The target was the ribonuclease VapC from Actinomycetota.

Target sequence: MGLPVLIDSSLLIAAMNARETHHGRAAAALESSATSGVLVPVTILAETMGLVGRRYGLHHQRRIWDAALGSALTILSADAALIEQARAIDRAYEDVGFGFADCMLLATCERERIARVLSFDRQLAAYRPSFAAALEVLP

Starting minibinder sequence: PSFWDKVDEAIEKFKEAIEESEENADEGDGNEEQFLEVLRDLLSKILRAKRDLKEAIASGASEEEIEEAKERLLRLLAMARILAAIALN

The predicted pose of the binder on its target:
Amino acid sequence: MGLPVLIDSSLLIAAMNARETHHGRAAAALESSATSGVLVPVTILAETMGLVGRRYGLHHQRRIWDAALGSALTILSADAALIEQARAIDRAYEDVGFGFADCMLLATCERERIARVLSFDRQLAAYRPSFAAALEVLP
Amino acid sequence: PSFWDKVDEAIEKFKEAIEESEENADEGDGNEEQFLEVLRDLLSKILRAKRDLKEAIASGASEEEIEEAKERLLRLLAMARILAAIALN
């Protein structure tokens, strides 16, 4: 029985395209977590759609609309309180240098009390969640 | 519905999603084929995992071996729901 996971854009894109450099690792990580619930912060959805549209064209981007509105992925909303929390994380971890999407992802971890993240960004493991001993970054 | 009925229904829905993608594919720059390759490979793994589970039960494998085979099949089916939703409308 697995715990829910948050996923970032690099992991999603690598899982969906066999020619991606890290496809095998992304597919394995997604496979191992798929029954636990895969949650997507709305900022990650925005980043993913932007990258897909730029890299593969609008027709591929349009296919993601149904995934975002359907039941296969759970999209997590963002509000001003979450943005304030993300800003606090940016300030507290200035020396690590998390980007905006990473700060929002970490703030979402805090709000949802989710300590597992599907991402290739090992620097996320530097974050110390308030509700758990560590952030587990998979694969 | 039985466990096998639910498995077979999930497989049929996934096959339908693949067929729709194949029918709707444009003569684009080849990106659609890369997405379809992911789905087709996953279907192959699902069918193998289904066969492996049936064989483990029929051969009287240990309860631990049967449960591991069942969990693998269920993980692949859950992954199929996610990837089909991302790649297909």

All structures and binding effects described here were computed, and none was measured experimentally.

The first variant combined E32M, R72K and I86L. On binder helix 2, E32 had formed a salt bridge with target R63; on helix 3, R72 had grazed target E31 and I86 had contacted target M16. Modelling suggested that recognition was essentially unchanged, and the starting sequence remained the working design. No reliable structure emerged to explain this tolerance.

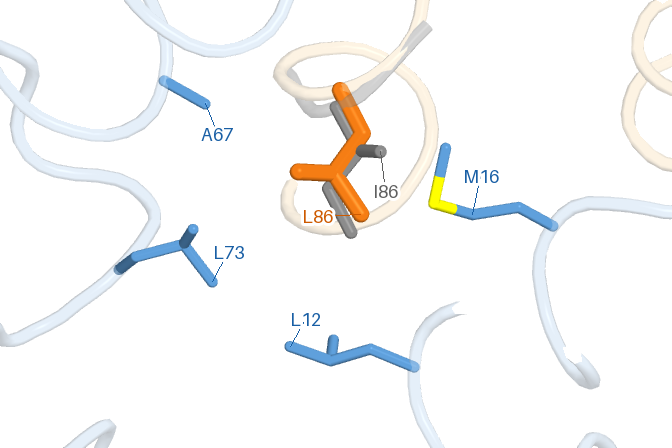
I86L near target M16 and A67, with the old side chain gray, the new one orange and target residues blue. Here and below, any dashes link polar atoms that lie close in one sampled model; the text follows the consensus of the predictions, so the two can differ.

F35H, V38Q and A85V followed. Binder F35 had lain against target M16, N17, Y56 and H60, V38 against target N17, A18 and H23, and A85 against target A67. Predicted affinity was compromised. The new contacts were uncertain, but polar replacements at positions 35 and 38 may have weakened hydrophobic packing.

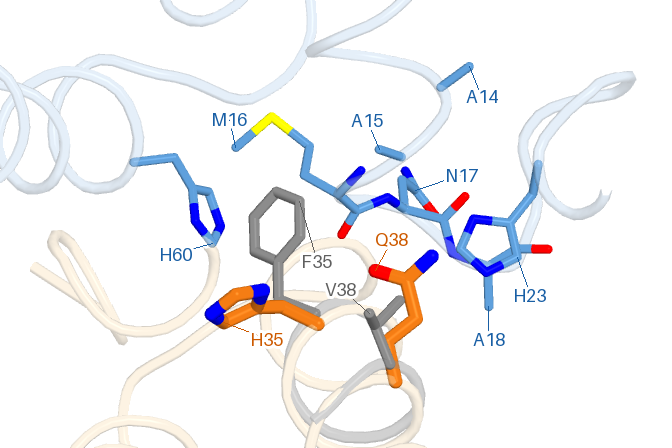
V38Q and F35H overlaid on the earlier pose, near target M16, N17, H23 and H60.

R72H, M79G and I82Q altered helix 3, where R72 had brushed target E31, M79 had covered target A27, L30 and E31, and I82 had met target L30 and A34. This variant was expected to bind less tightly. Its placement was unresolved, although glycine and glutamine would plausibly cover this largely nonpolar patch poorly.

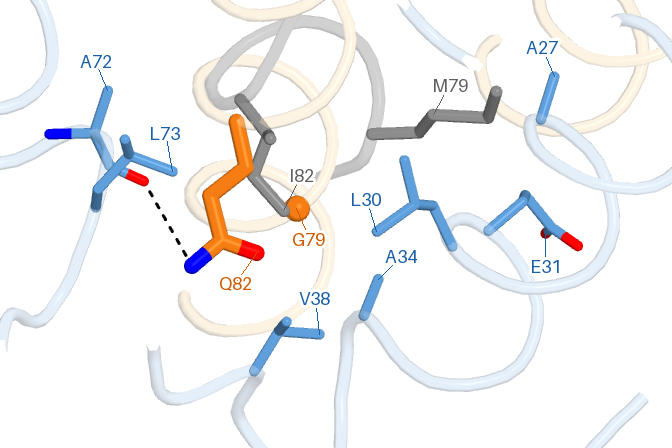
I82Q and M79G with target A27, L30, E31 and A34.

F35M, I86L and A87V changed two binder residues touching target M16, along with A87, whose backbone had hydrogen-bonded to target R63. Together they amounted to a large upgrade in predicted binding and were carried into the working design. M35 and L86 retained their predecessors' contacts, while V87 kept the backbone bond and also reached target M16. Binder N31 gained a hydrogen bond to target N17, and N89 left target R63 and D66. Fuller enclosure of target M16 may have helped, though no mutation could be credited alone.

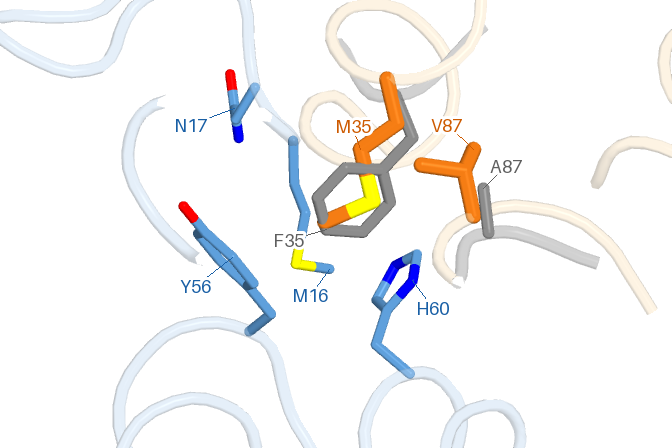
F35M and A87V with target M16, N17, Y56 and H60.

The next variant carried M35Q, L76I and L86A. Binder M35 and L86 had flanked target M16, and L76 had rested on target E31. With these mutations applied, modelled binding was reduced. The binder sat differently, with Q35 on target H23, I76 on target T35 and A86 still on target M16. Less hydrophobic bulk around that methionine may have allowed the shift.

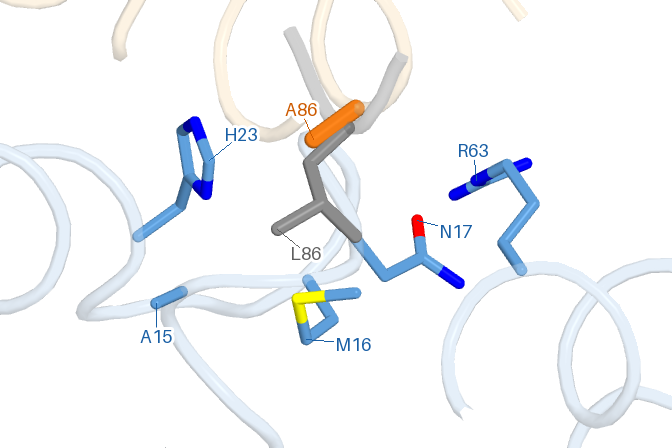
L86A with the binders superimposed, near target A15, M16 and R63.

V38G, R75K and L83G replaced binder residues facing, respectively, target N17, A18 and H23; E31, S32 and T35; and A15 and L30. Predicted target engagement fell far below that of the working design. No dependable pose was obtained, but the glycines probably removed packing surface and may have destabilized both helices.

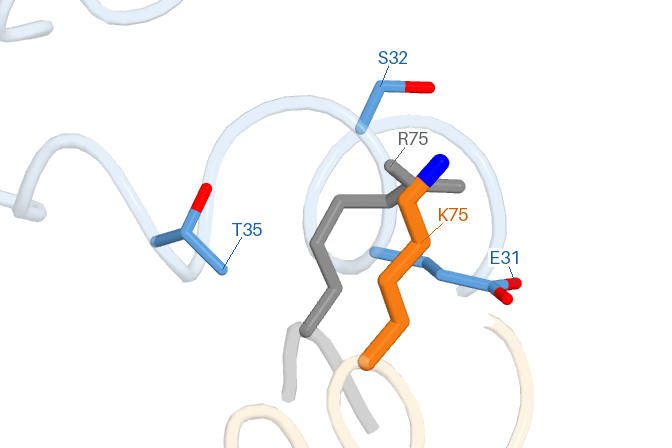
R75K with target E31, S32 and T35.

N31F, Q34E and R75Y came next. Binder N31 and Q34 had hydrogen-bonded to target N17 and R19, respectively, and R75 had lain along target E31, S32 and T35. The model suggested that recognition was severely hindered. Disrupted hydrogen bonding was a possible cause, but the complex was too uncertain to show it.

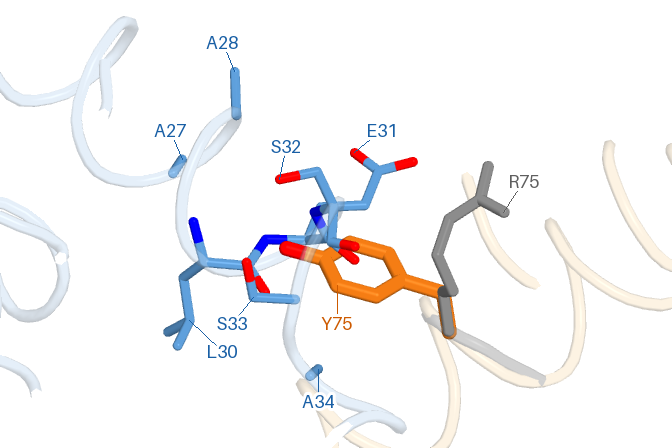
R75Y overlaid on the earlier pose, near target E31, S32 and A34.

N31F was then combined with M79E and L83M. Binder N31 had contacted target N17 and Y56, while M79 and L83 had shared target L30. These mutations gave a greatly compromised computed affinity. F31 spread over target M16, N17, Y56 and H60, and binder M35 lost the latter three; M83 added target M16. E79 lay close to the like-charged target E31. Both repulsion and competition between binder F31 and M35 could have contributed.

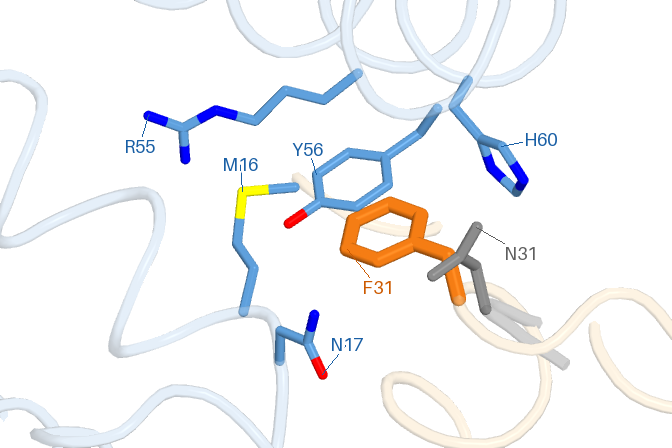
N31F with target M16, N17, Y56 and H60.

D29Q, V38Y and L86W affected a binder loop residue hydrogen-bonded to target H59, the valine beside target H23 and the leucine on target M16. The binder was expected to bind far less tightly. It could not be placed reliably; the aromatic rings may have been too large for sites that had held valine and leucine.

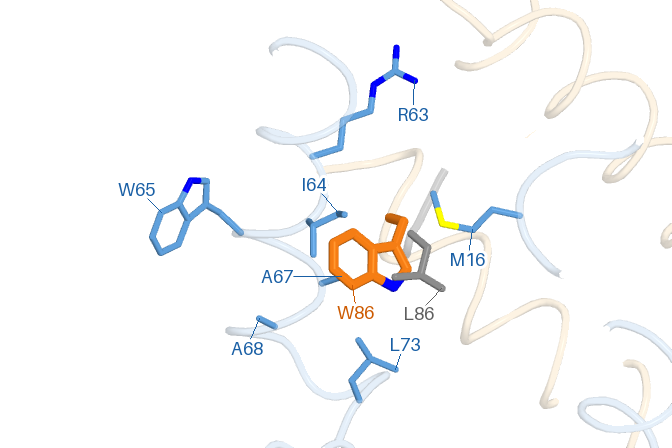
L86W overlaid on the earlier pose, near target M16, I64, A67 and L73.

Another variant introduced E37R, R75Q and L83M. Binder E37 had touched target A18, R75 target E31, S32 and T35, and L83 target A15 and L30. The set represented a major downgrade in predicted binding. Without a trustworthy structure the cause remained open, although R37 might have been repelled by target R19.

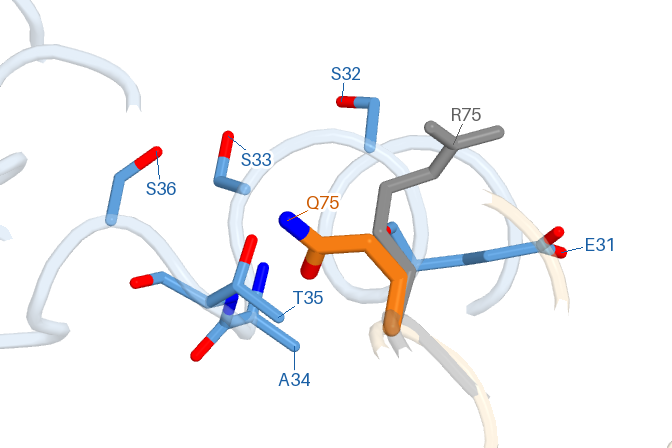
R75Q overlaid on the earlier pose, near target E31, S32 and T35.

M35F and V87A restored the starting residues at two positions touching target M16, while M79A shortened the side chain spanning target A27, L30 and E31. With all three applied, computed binding was sharply reduced. The geometry was unresolved, but the reversions may have undone earlier gains while alanine left target L30 less covered.

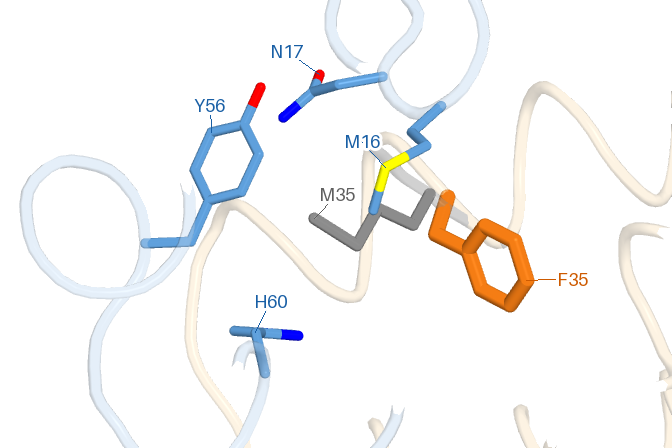
M35F overlaid on the earlier pose, near target M16, N17, Y56 and H60.

K15R, on helix 1, was tested with G30E and N31P at the start of helix 2. Only N31 had made steady contacts, with target N17 and Y56. Predicted engagement improved, and this variant became the working design. P31 rested against target Y56 and H60, binder Q34 took over hydrogen bonding to target N17, and binder E37 gained a salt bridge with target R19. Proline often suits a helix's first turn and may have steadied this segment, although R15 and E30, neither in steady contact with the target, could have contributed indirectly.

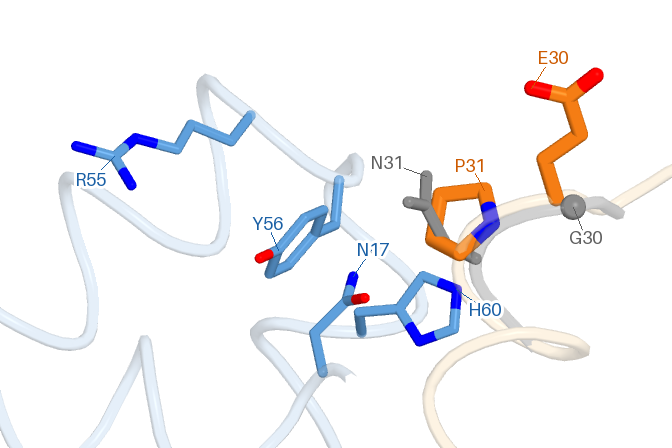
N31P and G30E with target N17, R55, Y56 and H60.

V38A, R72N and V87E were made in this background, where V38 had contacted target N17, A18 and H23, R72 had paired with target E31, and V87 had touched target M16 and R63. Modelling suggested that recognition was hindered. A38 no longer reached target H23, and N72 lost the salt bridge, although binder K45 formed one with target E31. E87 kept the valine's contacts, while L83 moved from target A15 and L30 to M16. Lost packing and a charge beside that methionine were plausible causes.

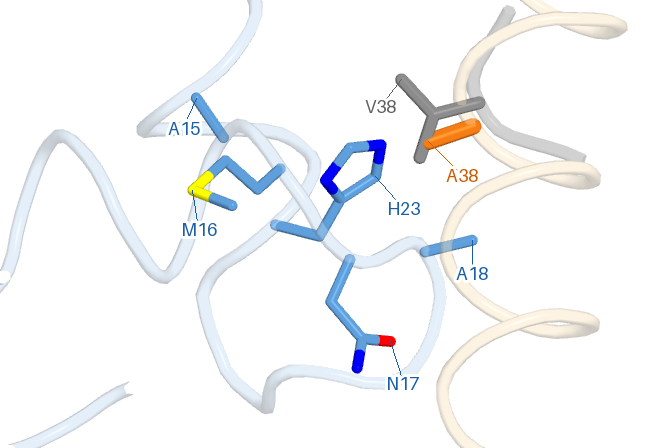
V38A with target N17, A18 and H23.

P31V, R81A and L86E followed. Binder P31 had sat on target Y56 and H60, R81 had skimmed target S71 and A72, and L86 had contacted target M16 and A67. Predicted affinity was severely compromised. In a rearranged complex, V31 grazed target H23 and G24, A81 had no lasting partner, and E86 touched target A18 and paired with target R63. Placing a carboxylate at a nonpolar site may have driven the rearrangement.

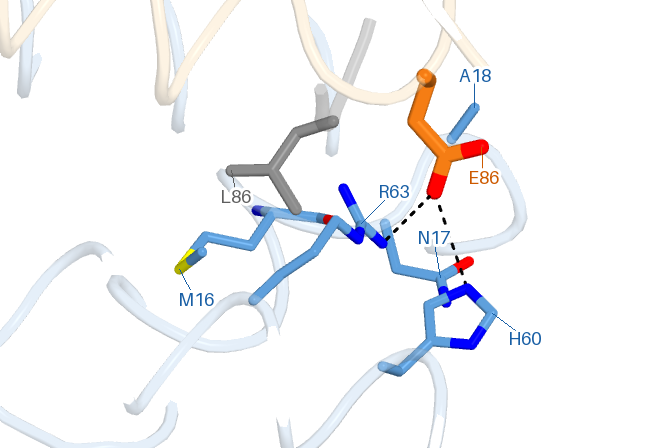
L86E with the binders superimposed, near target M16, A18 and R63.

R72K, L74F and L88G changed the arginine paired with target E31 and two leucines in marginal contact with target T35 and R63. The variant was expected to bind about as tightly as the working design and was not adopted. K72 preserved the salt bridge, and F74 and G88 remained peripheral, which probably explained the tolerance.

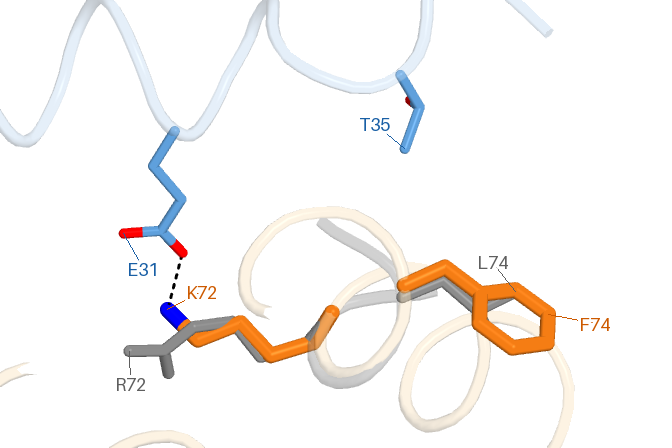
R72K and L74F with target E31 and T35.

Q34H, E37Q and V87W were examined next. Binder Q34 had hydrogen-bonded to target N17 and A18, E37 had paired with target R19, and V87 had met target M16 and R63. The combination was a large downgrade in modelled binding. The binder shifted, placing H34 on target G24 and W87 on target H23, with Q37 disengaged. Lost polar contacts and tryptophan's bulk may both have disfavored the previous arrangement.

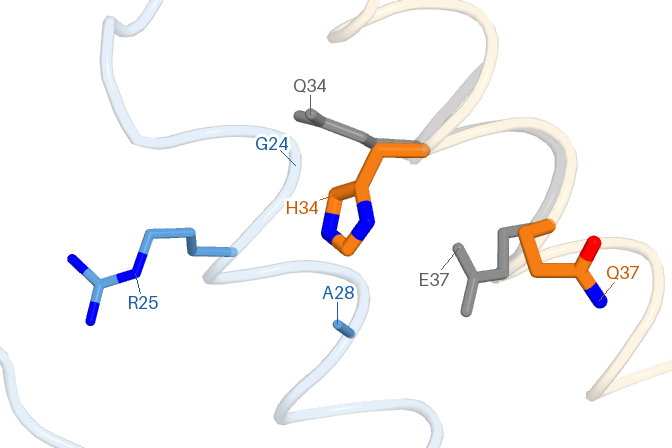
Q34H and E37Q with the binders superimposed, near target G24, R25 and A28.

E32R, R72N and L86Y replaced the salt-bridge partners of target R63 and E31 and the leucine on target M16 and A67. With these applied, predicted binding was greatly reduced. R32 lay near the like-charged target R63, and N72 scarcely reached target E31. Y86 contacted target L12, M16, I64 and L73, but binder V87 lost target M16 and M35 lost target H60. Unfavorable electrostatics and disturbed packing apparently outweighed any benefit from the tyrosine.

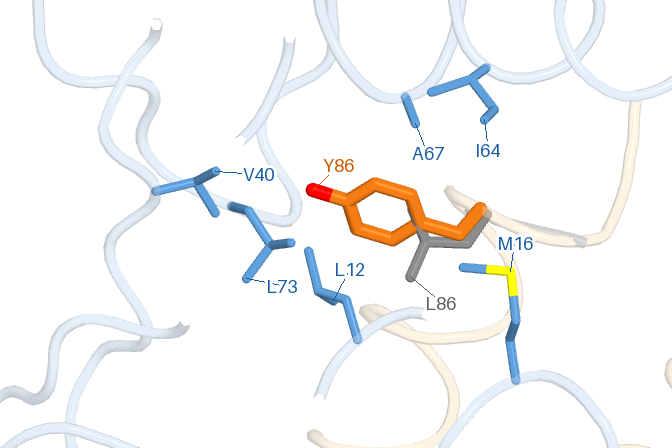
L86Y with target L12, M16, I64 and L73.

E37K, R75K and R81T altered binder residues that had, respectively, paired with target R19, lain along target E31, S32 and T35, and brushed target S71 and A72. Computed engagement was far below that of the working design. K37 and T81 made no stable contacts, K75 retained only target T35, hydrogen-bonding to its backbone, and binder Q34 lost its bonds to target N17 and A18. Charge reversal at position 37 may have loosened the hold on this target loop.

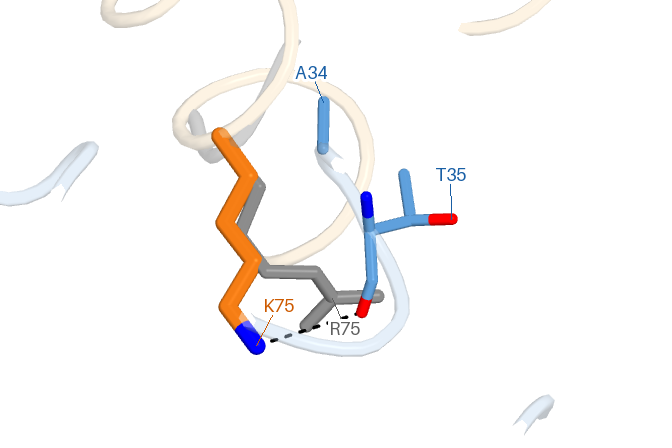
R75K with the binders superimposed, near target A34 and T35.

The best design overall carried K15R, G30E, N31P, F35M, I86L and A87V. It was predicted to bind far better than the starting design, through a confidently modelled interface.

Final sequence: PSFWDKVDEAIEKFREAIEESEENADEGDEPEEQMLEVLRDLLSKILRAKRDLKEAIASGASEEEIEEAKERLLRLLAMARILAALVLN

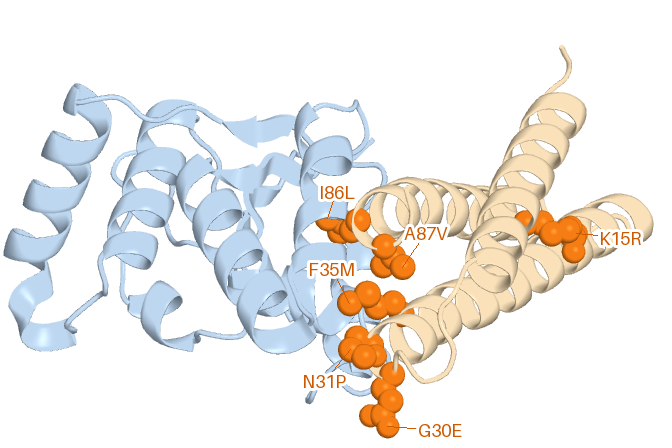
The final complex, with the target pale blue, the binder pale orange and side chains differing from the start as orange spheres.

Because mutations were always tested in groups, preferences at individual positions remained inferences. The predictions favored medium-sized hydrophobic side chains around target M16, supplied by binder M35, L86 and V87, and a second nonpolar cluster over target L30, supplied by binder M79, I82 and L83. On helix 2, they favored proline at 31 against target Y56 and H60, glutamine at 34 to hydrogen-bond with target N17, and valine at 38 to reach target H23. Complementary charges bordered this core, with binder E32 and E37 facing target R63 and R19, and arginine or lysine at 72 facing target E31. Every variant replacing binder R75 fared much worse, whereas positions 74 and 88 tolerated change. The predictions argued against like charges opposite target R19, E31 or R63, against truncated or polar residues in either hydrophobic cluster, and against large aromatics at binder positions 31, 38, 86 and 87.